The target is a helix-turn-helix transcriptional regulator from the Vibrio harveyi group.

Target sequence: MLENYPQKTILDFVSMEEMQSLFGSRRSIYDQIQDGRLPKPLNPYGNRRMWPKSEILELQRAILLGYTKPQIKELVVELTAKRKELAESLVSPQEQKTELAK

Starting antibody Fv, numbered sequentially along each chain: VH: EVQLQQSGAELVKPGASVKLSCKASGYTFTYSTIHWVKQRPGRGLEWIGRILPSAGIIKYNLKFKSKATLTVDKPSSTAYMQLSSLTSEDSAVYYCARLGHFLYDTFDYWGQGTTLTVSS VL: QAVVTQESALTTSPGETVTLTCRSSTGAVIRLAYINWVQEKPRHLFTGLIGGTSNRVPGVPARFSGSLIGNKAALTITGAQTEDEAIYFCALGTFLQSVFGGGTKLTVL

This is the structural model for those sequences.
């Protein structure tokens, strides 16, 4: 029986085009990134800049809950810090053992 | 398997400080938040605060901001909560809990609790 | 600010379906928070059941399910068992804070 373990979860990403419909123009998105109100994008599949969907949903909830600008910035720091956990959660236990044995 | 092992019972005098510990094992300590919760008989659970060890981001319940101080020691995978200026109102069982699961925050694992008695 | 309210006690029988509810004094906030359900058994044994409103913690029996019903979070136990007699807490979580309800004492007779 498979447990409710994250290794079977396919991670969704939000594209730059989708981000523009949510957060404004490309320029505005980069201004918000520089100001620390949006996390930096990833390149999960090469040259395409994308954001984990879970991070964008968390930011939308924060906006709807009326978080202040400093609270949003601190949330972005936490989301960015958790990216290593996110990456490790996608690696199977067998792949982790193989990598450690090297 | 994930475990949160808390320090033993404490008997302390009013006005003193105490430092409670919560040692984590079975997962990567730095990436999940550790939450602290107070339980008194008949009063349910009160959330004290939480800390993300990797980034050092701490959030406190305003009620406890001047009472509790949360820290971590990453090499030992141990979270600490210091309670200052103790009174009888601080007598309780204190828990640490992990808020894990990478897609949805869940209080999946809890420590066994530390009983604190503040007595003259 | 938010007060989280749960039934103080519920009684059910083995095999019956029972639903515990959890609401916030600020209504719609429950749809924006992460909802956790936690079980307390005797001798302060706390076990997480549900996180993210509906996601079961690994190892939790399938008879436990979480959902939203209107402006309430719900924990449903489909086919209650005697070992399910416990106190059940809900918690509303955001980045800034978590707020626990008062807990529901479930009796299974």
């Amino acid at each position: 029986m498979l447990e409710n373990y994250p290794q079977k979860t396919i991670l969704d990403f939000v594209s730059m085009e989708e981000m523009q419909s949510l957060f404004g123009s490309r320029r505005s998105i980069y201004d918000q990134i520089q100001d620390g109100r949006l996390p930096k994008p990833l390149n999960p599949y090469g040259n395409r800049r994308m954001w984990p969907k879970s991070e964008i949903l968390e930011l939308q909830r924060a906006i709807l809950l009326g978080y202040t600008k400093p609270q949003i910035k601190e949330l972005v720091v936490e989301l960015t810090a958790k990216r290593k956990e996110l990456a490790e959660s996608l690696v199977s236990p067998q792949e982790q053992k193989t990598e450690l044995a090297k | 398997e994930v475990q949160l092992q808390q320090s033993g019972a404490e008997l302390v005098k009013p006005g003193a400080s105490v430092k409670l510990s919560c040692k984590a094992s079975g997962y990567t300590f730095t990436y999940s938040t550790i939450h602290w919760v107070k339980q008194r008989p008949g009063r349910g659970l009160e959330w004290i605060g939480r800390i993300l060890p990797s980034a050092g981001i701490i959030k406190y319940n305003l009620k406890f901001k001047s009472k509790a101080t949360l820290t971590v020691d990453k090499p030992s995978s141990t979270a600490y909560m210091q309670l200052s200026s103790l009174t009888s109102e601080d007598s309780a069982v204190y828990y640490c809990a992990r808020l894990g699961h990478f897609l949805y925050d869940t209080f999946d694992y809890w420590g066994q609790g530390t009983t604190l008695t503040v007595s003259s | 600010q938010a007060v989280v309210t749960q039934e103080s006690a519920l009684t059910t029988s083995p095999g019956e379906t029972v639903t515990l509810t959890c609401r916030s004094s600020t209504g719609a906030v429950i749809r924006l928070a992460y909802i956790n359900w936690v079980q307390e058994k005797p001798r302060h044994l706390f076990t997480g059941l549900i996180g993210g409103t509906s996601n079961r913690v690994p190892g939790v029996p399938a008879r436990f399910s979480g959902s939203l019903i209107g402006n309430k979070a719900a924990l449903t136990i489909t086919g209650a068992q005697t070992e399910d007699e416990a106190i059940y807490f809900c918690a509303l979580g955001t980045f800034l804070q978590s707020v626990f309800g008062g807990g529901t004492k479930l009796t299974v007779l």

All structures and binding outcomes described here are computed, and none is an experimental measurement.

## Trial 1: VH 31, VH 102 and VL 96

Together, VH Tyr31His, VH Phe102Tyr and VL Leu96Thr are predicted to diminish binding sharply. In the starting design, the initial baseline, VH Tyr31 lies against target Lys84, Glu85 and Glu88, VH Phe102 against target Leu86 and Ser89, and VL Leu96 against target Tyr67 and Gln71. The variant has no reliable pose. All three replacements are more polar and may weaken this packing, but their effects cannot be separated.

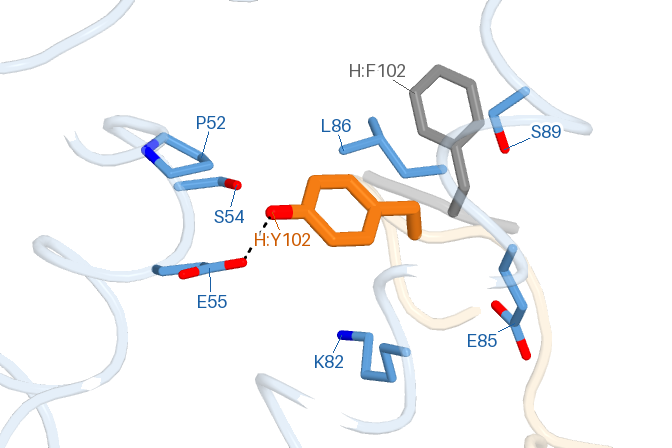
VH Phe102Tyr with target Lys82, Glu85, Leu86 and Ser89, showing the old side chain in gray, the new one in orange and target residues in blue. Here and below, any dashes link polar atoms that lie close in one sampled model; the text goes by what most predictions agree on, which may be fewer bonds.

## Trial 2: VH 31, VL 29 and VL 97

VH Tyr31Phe, VL Val29Leu and VL Gln97Pro leave predicted affinity about level. In a shifted pose, VH Phe31 meets target Glu88 and Ser89, while VL Leu29 extends valine's marginal contact with target Leu65 into packing on Arg61, Leu64 and Leu65. VL Pro97 only grazes the target. VH Lys59 switches its salt bridge from target Glu74 to Glu78. Gains and losses may cancel, and the baseline stays.

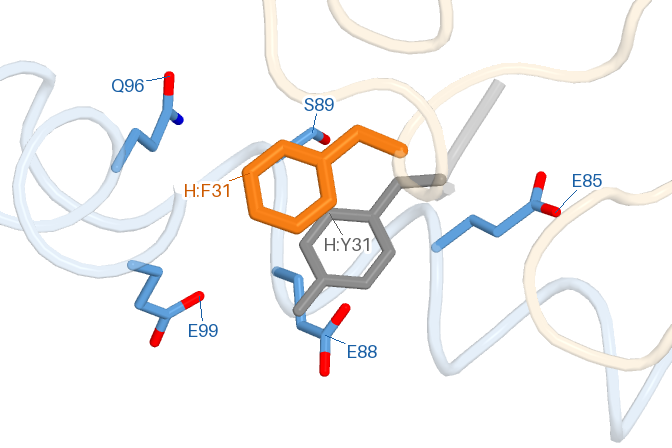
VH Tyr31Phe near target Glu85, Glu88 and Ser89, with the old binder laid onto the new pose.

## Trial 3: VL 95

VL Phe95Met strongly underperforms in silico. The CDR-L3 phenylalanine nestles among target Tyr67, Glu74, Leu75 and Glu78, with a backbone hydrogen bond to Tyr67. Methionine yields no dependable pose, suggesting that a flexible hydrophobic chain cannot replace the flat, rigid ring.

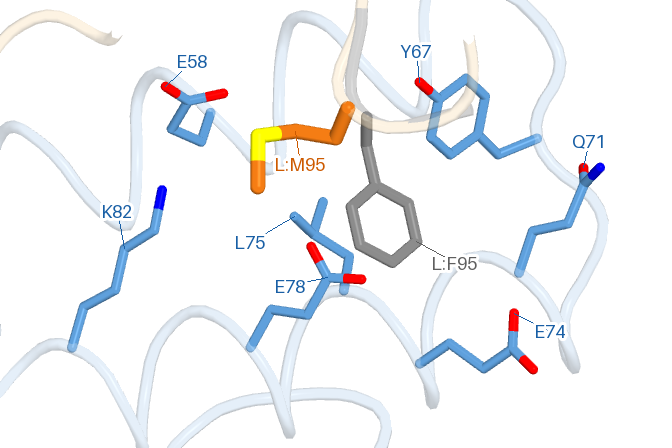
VL Phe95Met with target Tyr67, Glu74, Leu75 and Glu78.

## Trial 4: VH 103

VH Leu103Tyr makes little difference to predicted binding. The leucine contacts target Thr9, whereas tyrosine rests against target Leu11, Ser54 and Leu86. This CDR-H3 position evidently has room for a ring, but the mutation is not retained.

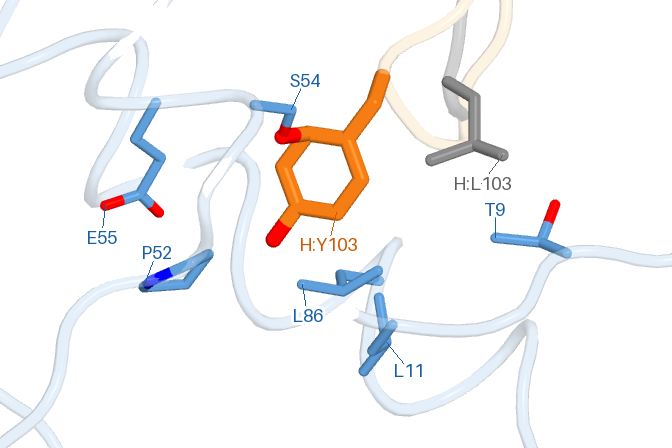
VH Leu103Tyr with target Thr9, Leu11, Ser54 and Leu86.

## Trial 5: VH 31, VH 32 and VL 97

With VH Tyr31Phe, VH Ser32Tyr and VL Gln97Pro, predicted affinity falls steeply. The model cannot place this variant with confidence. Two of the mutations were tolerated in trial 2, so suspicion falls on the bulky VH Tyr32, which replaces a serine just brushing target Glu85. However, VL Val29Leu is also absent here, so the cause is not isolated.

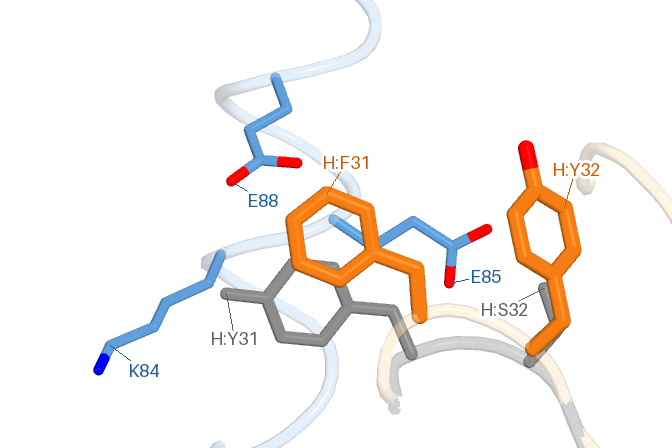
VH Tyr31Phe and VH Ser32Tyr near target Lys84, Glu85 and Glu88, with the variant laid onto the earlier design's pose.

## Trial 6: VH 28, VH 32 and VH 54

The calculation is indifferent to the combination of VH Thr28Ser, VH Ser32Asp and VH Ser54Ile. VH Ser28 loses a faint contact with target Glu88, VH Asp32 puts a negative charge near target Glu85, and VH Ile54, like the serine, only skims target Ala81. The pose shifts and VH Phe102 leaves target Leu86. The contacts do not explain why this costs so little, and the baseline is kept.

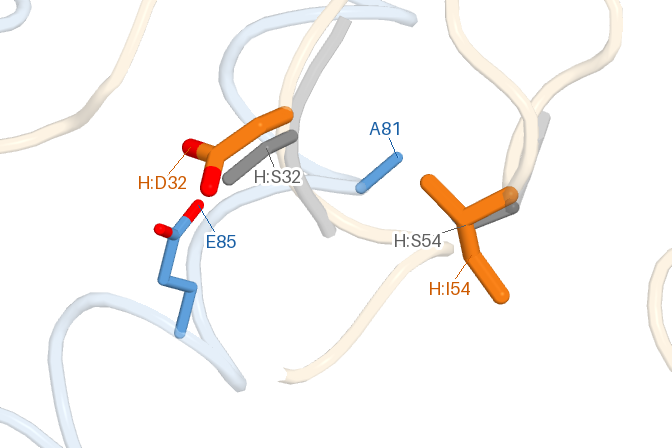
VH Ser32Asp and VH Ser54Ile with target Ala81 and Glu85.

## Trial 7: VL 95

VL Phe95Gly is disfavored by the calculation. Glycine removes the ring that sits between target Tyr67 and the helix bearing Glu74, Leu75 and Glu78, and no trustworthy pose emerges. A backbone hydrogen bond remains chemically possible, so the loss probably reflects missing packing or a looser loop.

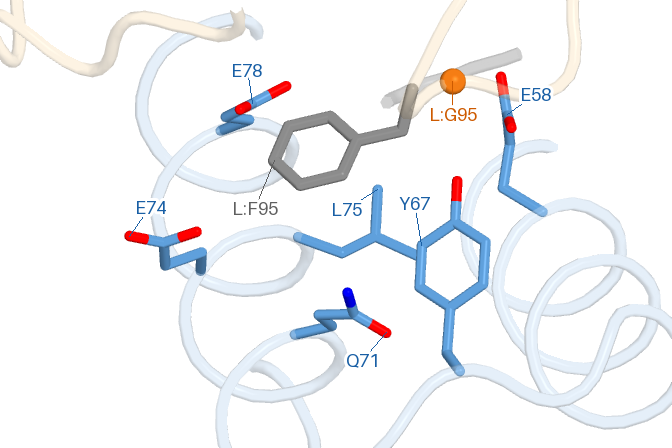
VL Phe95Gly with target Tyr67, Glu74, Leu75 and Glu78.

## Trial 8: VH 101

VH His101Leu is predicted to boost binding. The CDR-H3 histidine has no stable target contact, whereas leucine packs against target Lys82, Glu85 and Leu86 and makes a backbone hydrogen bond to Lys82. Its nonpolar side chain plausibly suits Leu86 and the aliphatic stems of the charged residues. As the pose shifts, VH Tyr31 gains a hydrogen bond to target Glu88, while VH Leu52 and VH Ile57 lose packing on target Glu78 and Val77, respectively. This variant becomes the baseline.

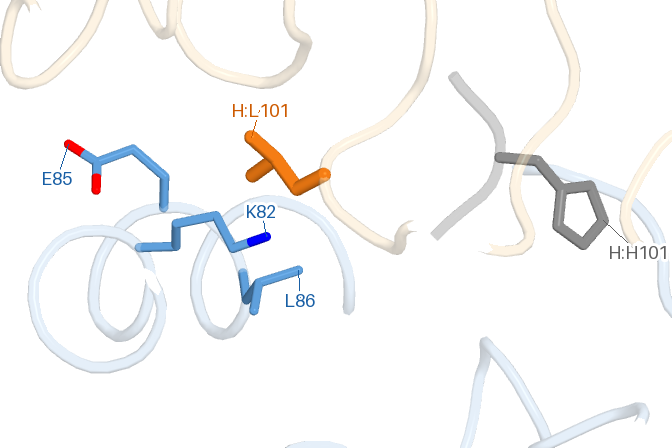
VH His101Leu near target Lys82, Glu85 and Leu86, with the old binder laid onto the new pose.

## Trial 9: VL 94

Predicted affinity falls with VL Thr94Val. Both side chains contact target Leu65, but the pose changes: VL Phe95 moves from target Glu74 and Leu75 toward Gln71, VL Leu96 takes up those contacts, and VH Ile57 leaves target Glu78. The two residues are similar in shape, so the threonine hydroxyl may help to position CDR-L3.

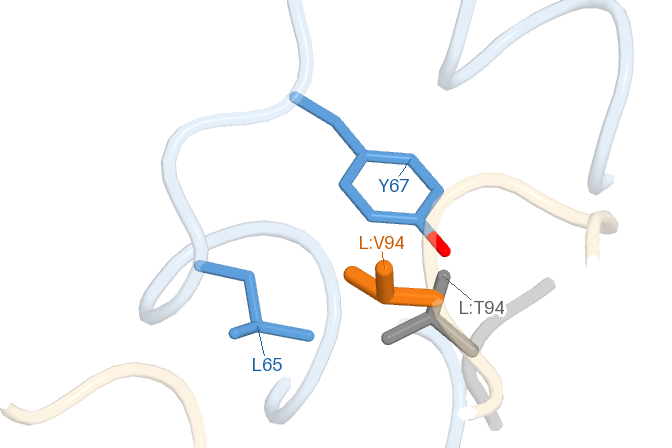
VL Thr94Val with target Leu65 and Tyr67.

## Trial 10: VH 33, VH 57 and VH 106

The variant carrying VH Thr33Tyr, VH Ile57Leu and VH Thr106Ala outperforms the baseline in silico. Where threonine made no lasting contact, VH Tyr33 packs on target Glu78 and hydrogen-bonds to Glu78 and Lys82, as suits a long side chain with a polar tip. VH Leu57 keeps isoleucine's contact with target Glu78 and adds Val77. VH 106 has no persistent contact before or after. The shifted pose separates VH Leu52 from target Lys82 and VH Phe102 from target Ser54. The new contacts probably outweigh these losses, though no single mutation can be credited. All three are carried forward.

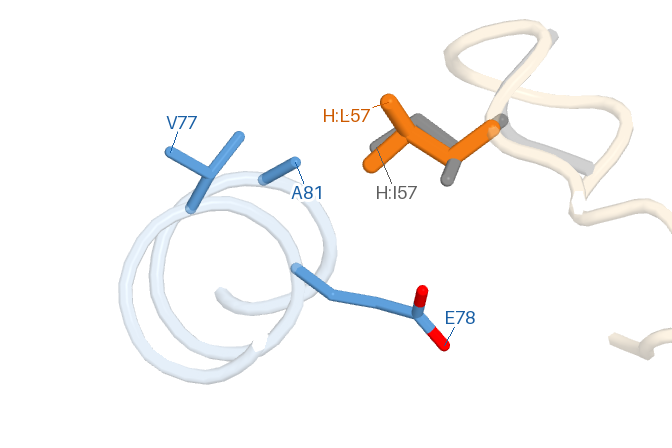
VH Ile57Leu with target Val77, Glu78 and Ala81.

## Trial 11: VL 29

Predicted binding is essentially unchanged by VL Val29Ile. The larger side chain turns a glancing contact with target Leu65 into fuller packing. Extra bulk at this CDR-L1 position seems tolerated but unrewarded, and valine stays.

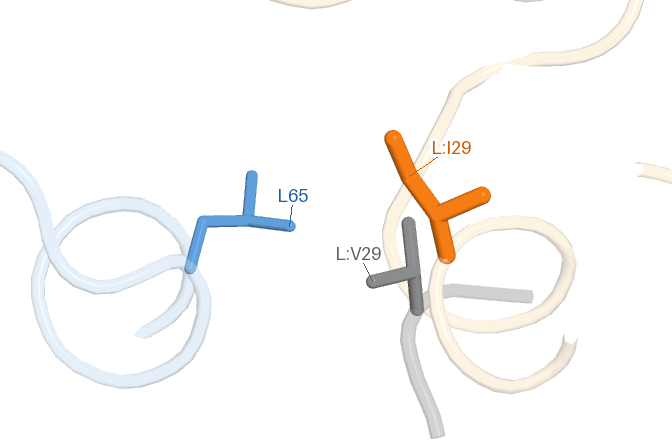
VL Val29Ile with target Leu65.

## Trial 12: VH 103

VH Leu103Phe performs on a par with the baseline in silico. Leucine now lies against target Ser54 and Glu58, whereas phenylalanine makes only slight contact with Glu58. A new hydrogen bond from VL Thr94 to target Tyr67 may compensate. Leucine is retained.

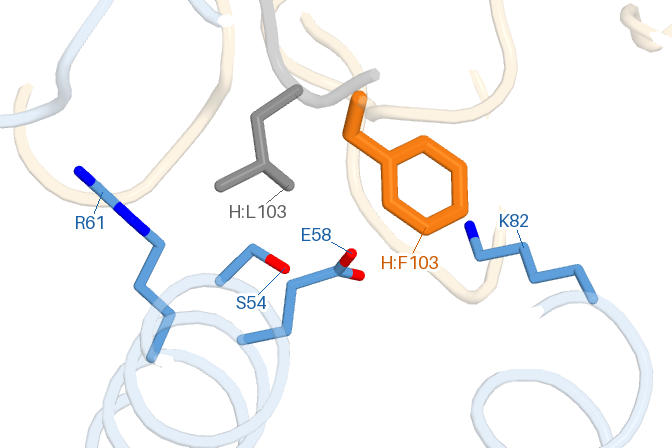
VH Leu103Phe with target Ser54, Glu58, Arg61 and Lys82.

## Trial 13: VH 33, VH 54 and VH 59

VH Tyr33Thr, VH Ser54Gly and VH Lys59Phe are together heavily disfavored by the calculation. VH Thr33 gives up the hydrogen bonds to target Glu78 and Lys82, and VH Gly54 loses most of serine's contact with target Glu85. VH Phe59 packs on target Glu74 and Glu78 but cannot form lysine's salt bridge to Glu74. The pose moves, and VL Thr94 replaces VL Phe95 in hydrogen-bonding to target Tyr67. Losing polar partners for the glutamates is a likely cause, although each mutation's share is unknown.

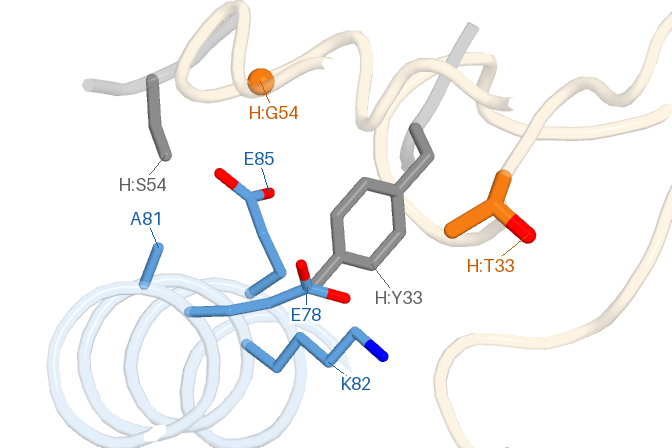
VH Tyr33Thr and VH Ser54Gly with target Glu78, Ala81, Lys82 and Glu85.

## Trial 14: VL 95

VL Phe95Glu greatly lowers predicted affinity. Of the ring's contacts, only packing on target Leu75 survives, and the carboxylate sits close to target Glu58 and Glu78. VL Thr94 also leaves target Leu65 as the pose shifts. Charge repulsion probably compounds the loss of the ring, which methionine and glycine also lack.

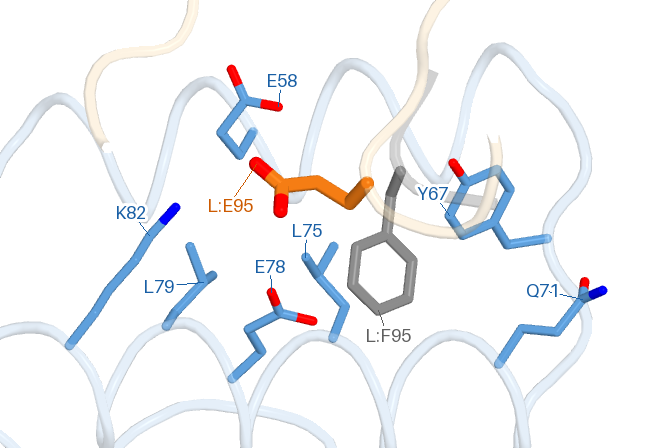
VL Phe95Glu with target Glu58, Tyr67, Leu75 and Glu78.

## Trial 15: VH 59

VH Lys59Glu underperforms in silico by a wide margin. The CDR-H2 lysine forms a salt bridge with target Glu74, and the variant has no reliable pose. Reversing the charge presumably turns attraction to this acidic helix into repulsion.

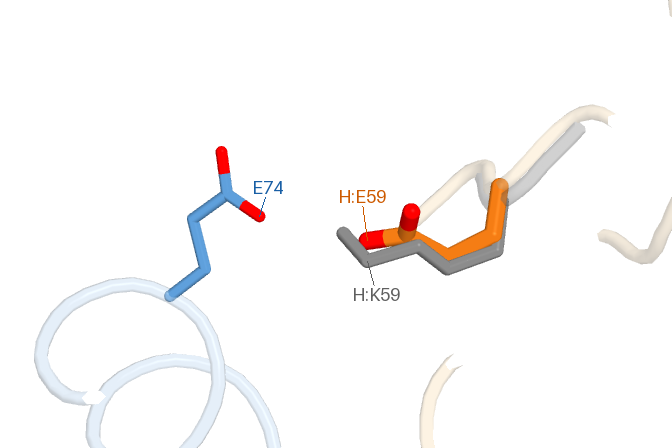
VH Lys59Glu near target Glu74, with the variant laid onto the earlier design's pose.

## Trial 16: VH 50

VH Arg50Gln is predicted to diminish binding. Arginine forms a salt bridge with target Glu78, which the shorter, neutral glutamine scarcely reaches. VH Lys59 moves to Glu78 and abandons target Glu74, suggesting that one positive charge cannot serve both glutamates.

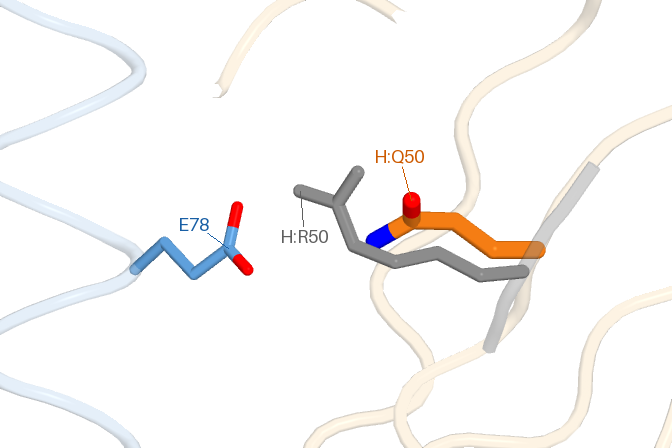
VH Arg50Gln with target Glu78.

## Final design and target preferences

The best design is the trial 10 variant, which carries VH Thr33Tyr, VH Ile57Leu, VH His101Leu and VH Thr106Ala. Its predicted binding is far better than that of the starting design, and its interface is modelled with confidence.

Final sequence: VH: EVQLQQSGAELVKPGASVKLSCKASGYTFTYSYIHWVKQRPGRGLEWIGRILPSAGLIKYNLKFKSKATLTVDKPSSTAYMQLSSLTSEDSAVYYCARLGLFLYDAFDYWGQGTTLTVSS VL: QAVVTQESALTTSPGETVTLTCRSSTGAVIRLAYINWVQEKPRHLFTGLIGGTSNRVPGVPARFSGSLIGNKAALTITGAQTEDEAIYFCALGTFLQSVFGGGTKLTVL

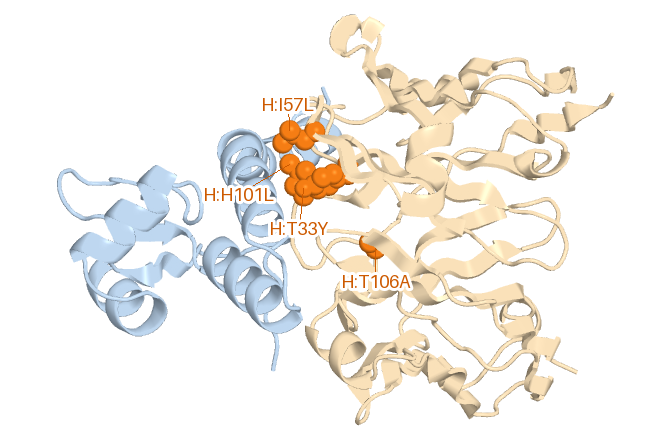
The whole final complex, with the target in pale blue, the binder in pale orange and the side chains that differ from the start as orange spheres.

The predictions favor positive charges at VH Arg50 and VH Lys59, paired with target Glu78 and Glu74, and an aromatic ring at VL Phe95 between target Tyr67 and Leu75. They also favor nonpolar packing by VH Leu101 on target Glu85 and Leu86. VH Tyr33, hydrogen-bonded to target Glu78 and Lys82, and VH Leu57, against Val77 and Glu78, are supported as part of a group.

Other modelled contacts are less well tested. VH Tyr31 hydrogen-bonds to target Glu88, and VL Tyr34 to target Glu58 and Arg61. Hydrophobic side chains complete the interface, with VH Phe102 on target Leu86 and Leu90, VL Leu32 on target Leu64 and Leu65, and VL Leu96 on target Tyr67 and Gln71.

Larger side chains at VH 103 and VL 29 bring no predicted gain. The calculations argue against removing the VL 95 ring, placing an acid at VL 95 or VH 59, neutralizing VH Arg50, or replacing VL Thr94 with valine.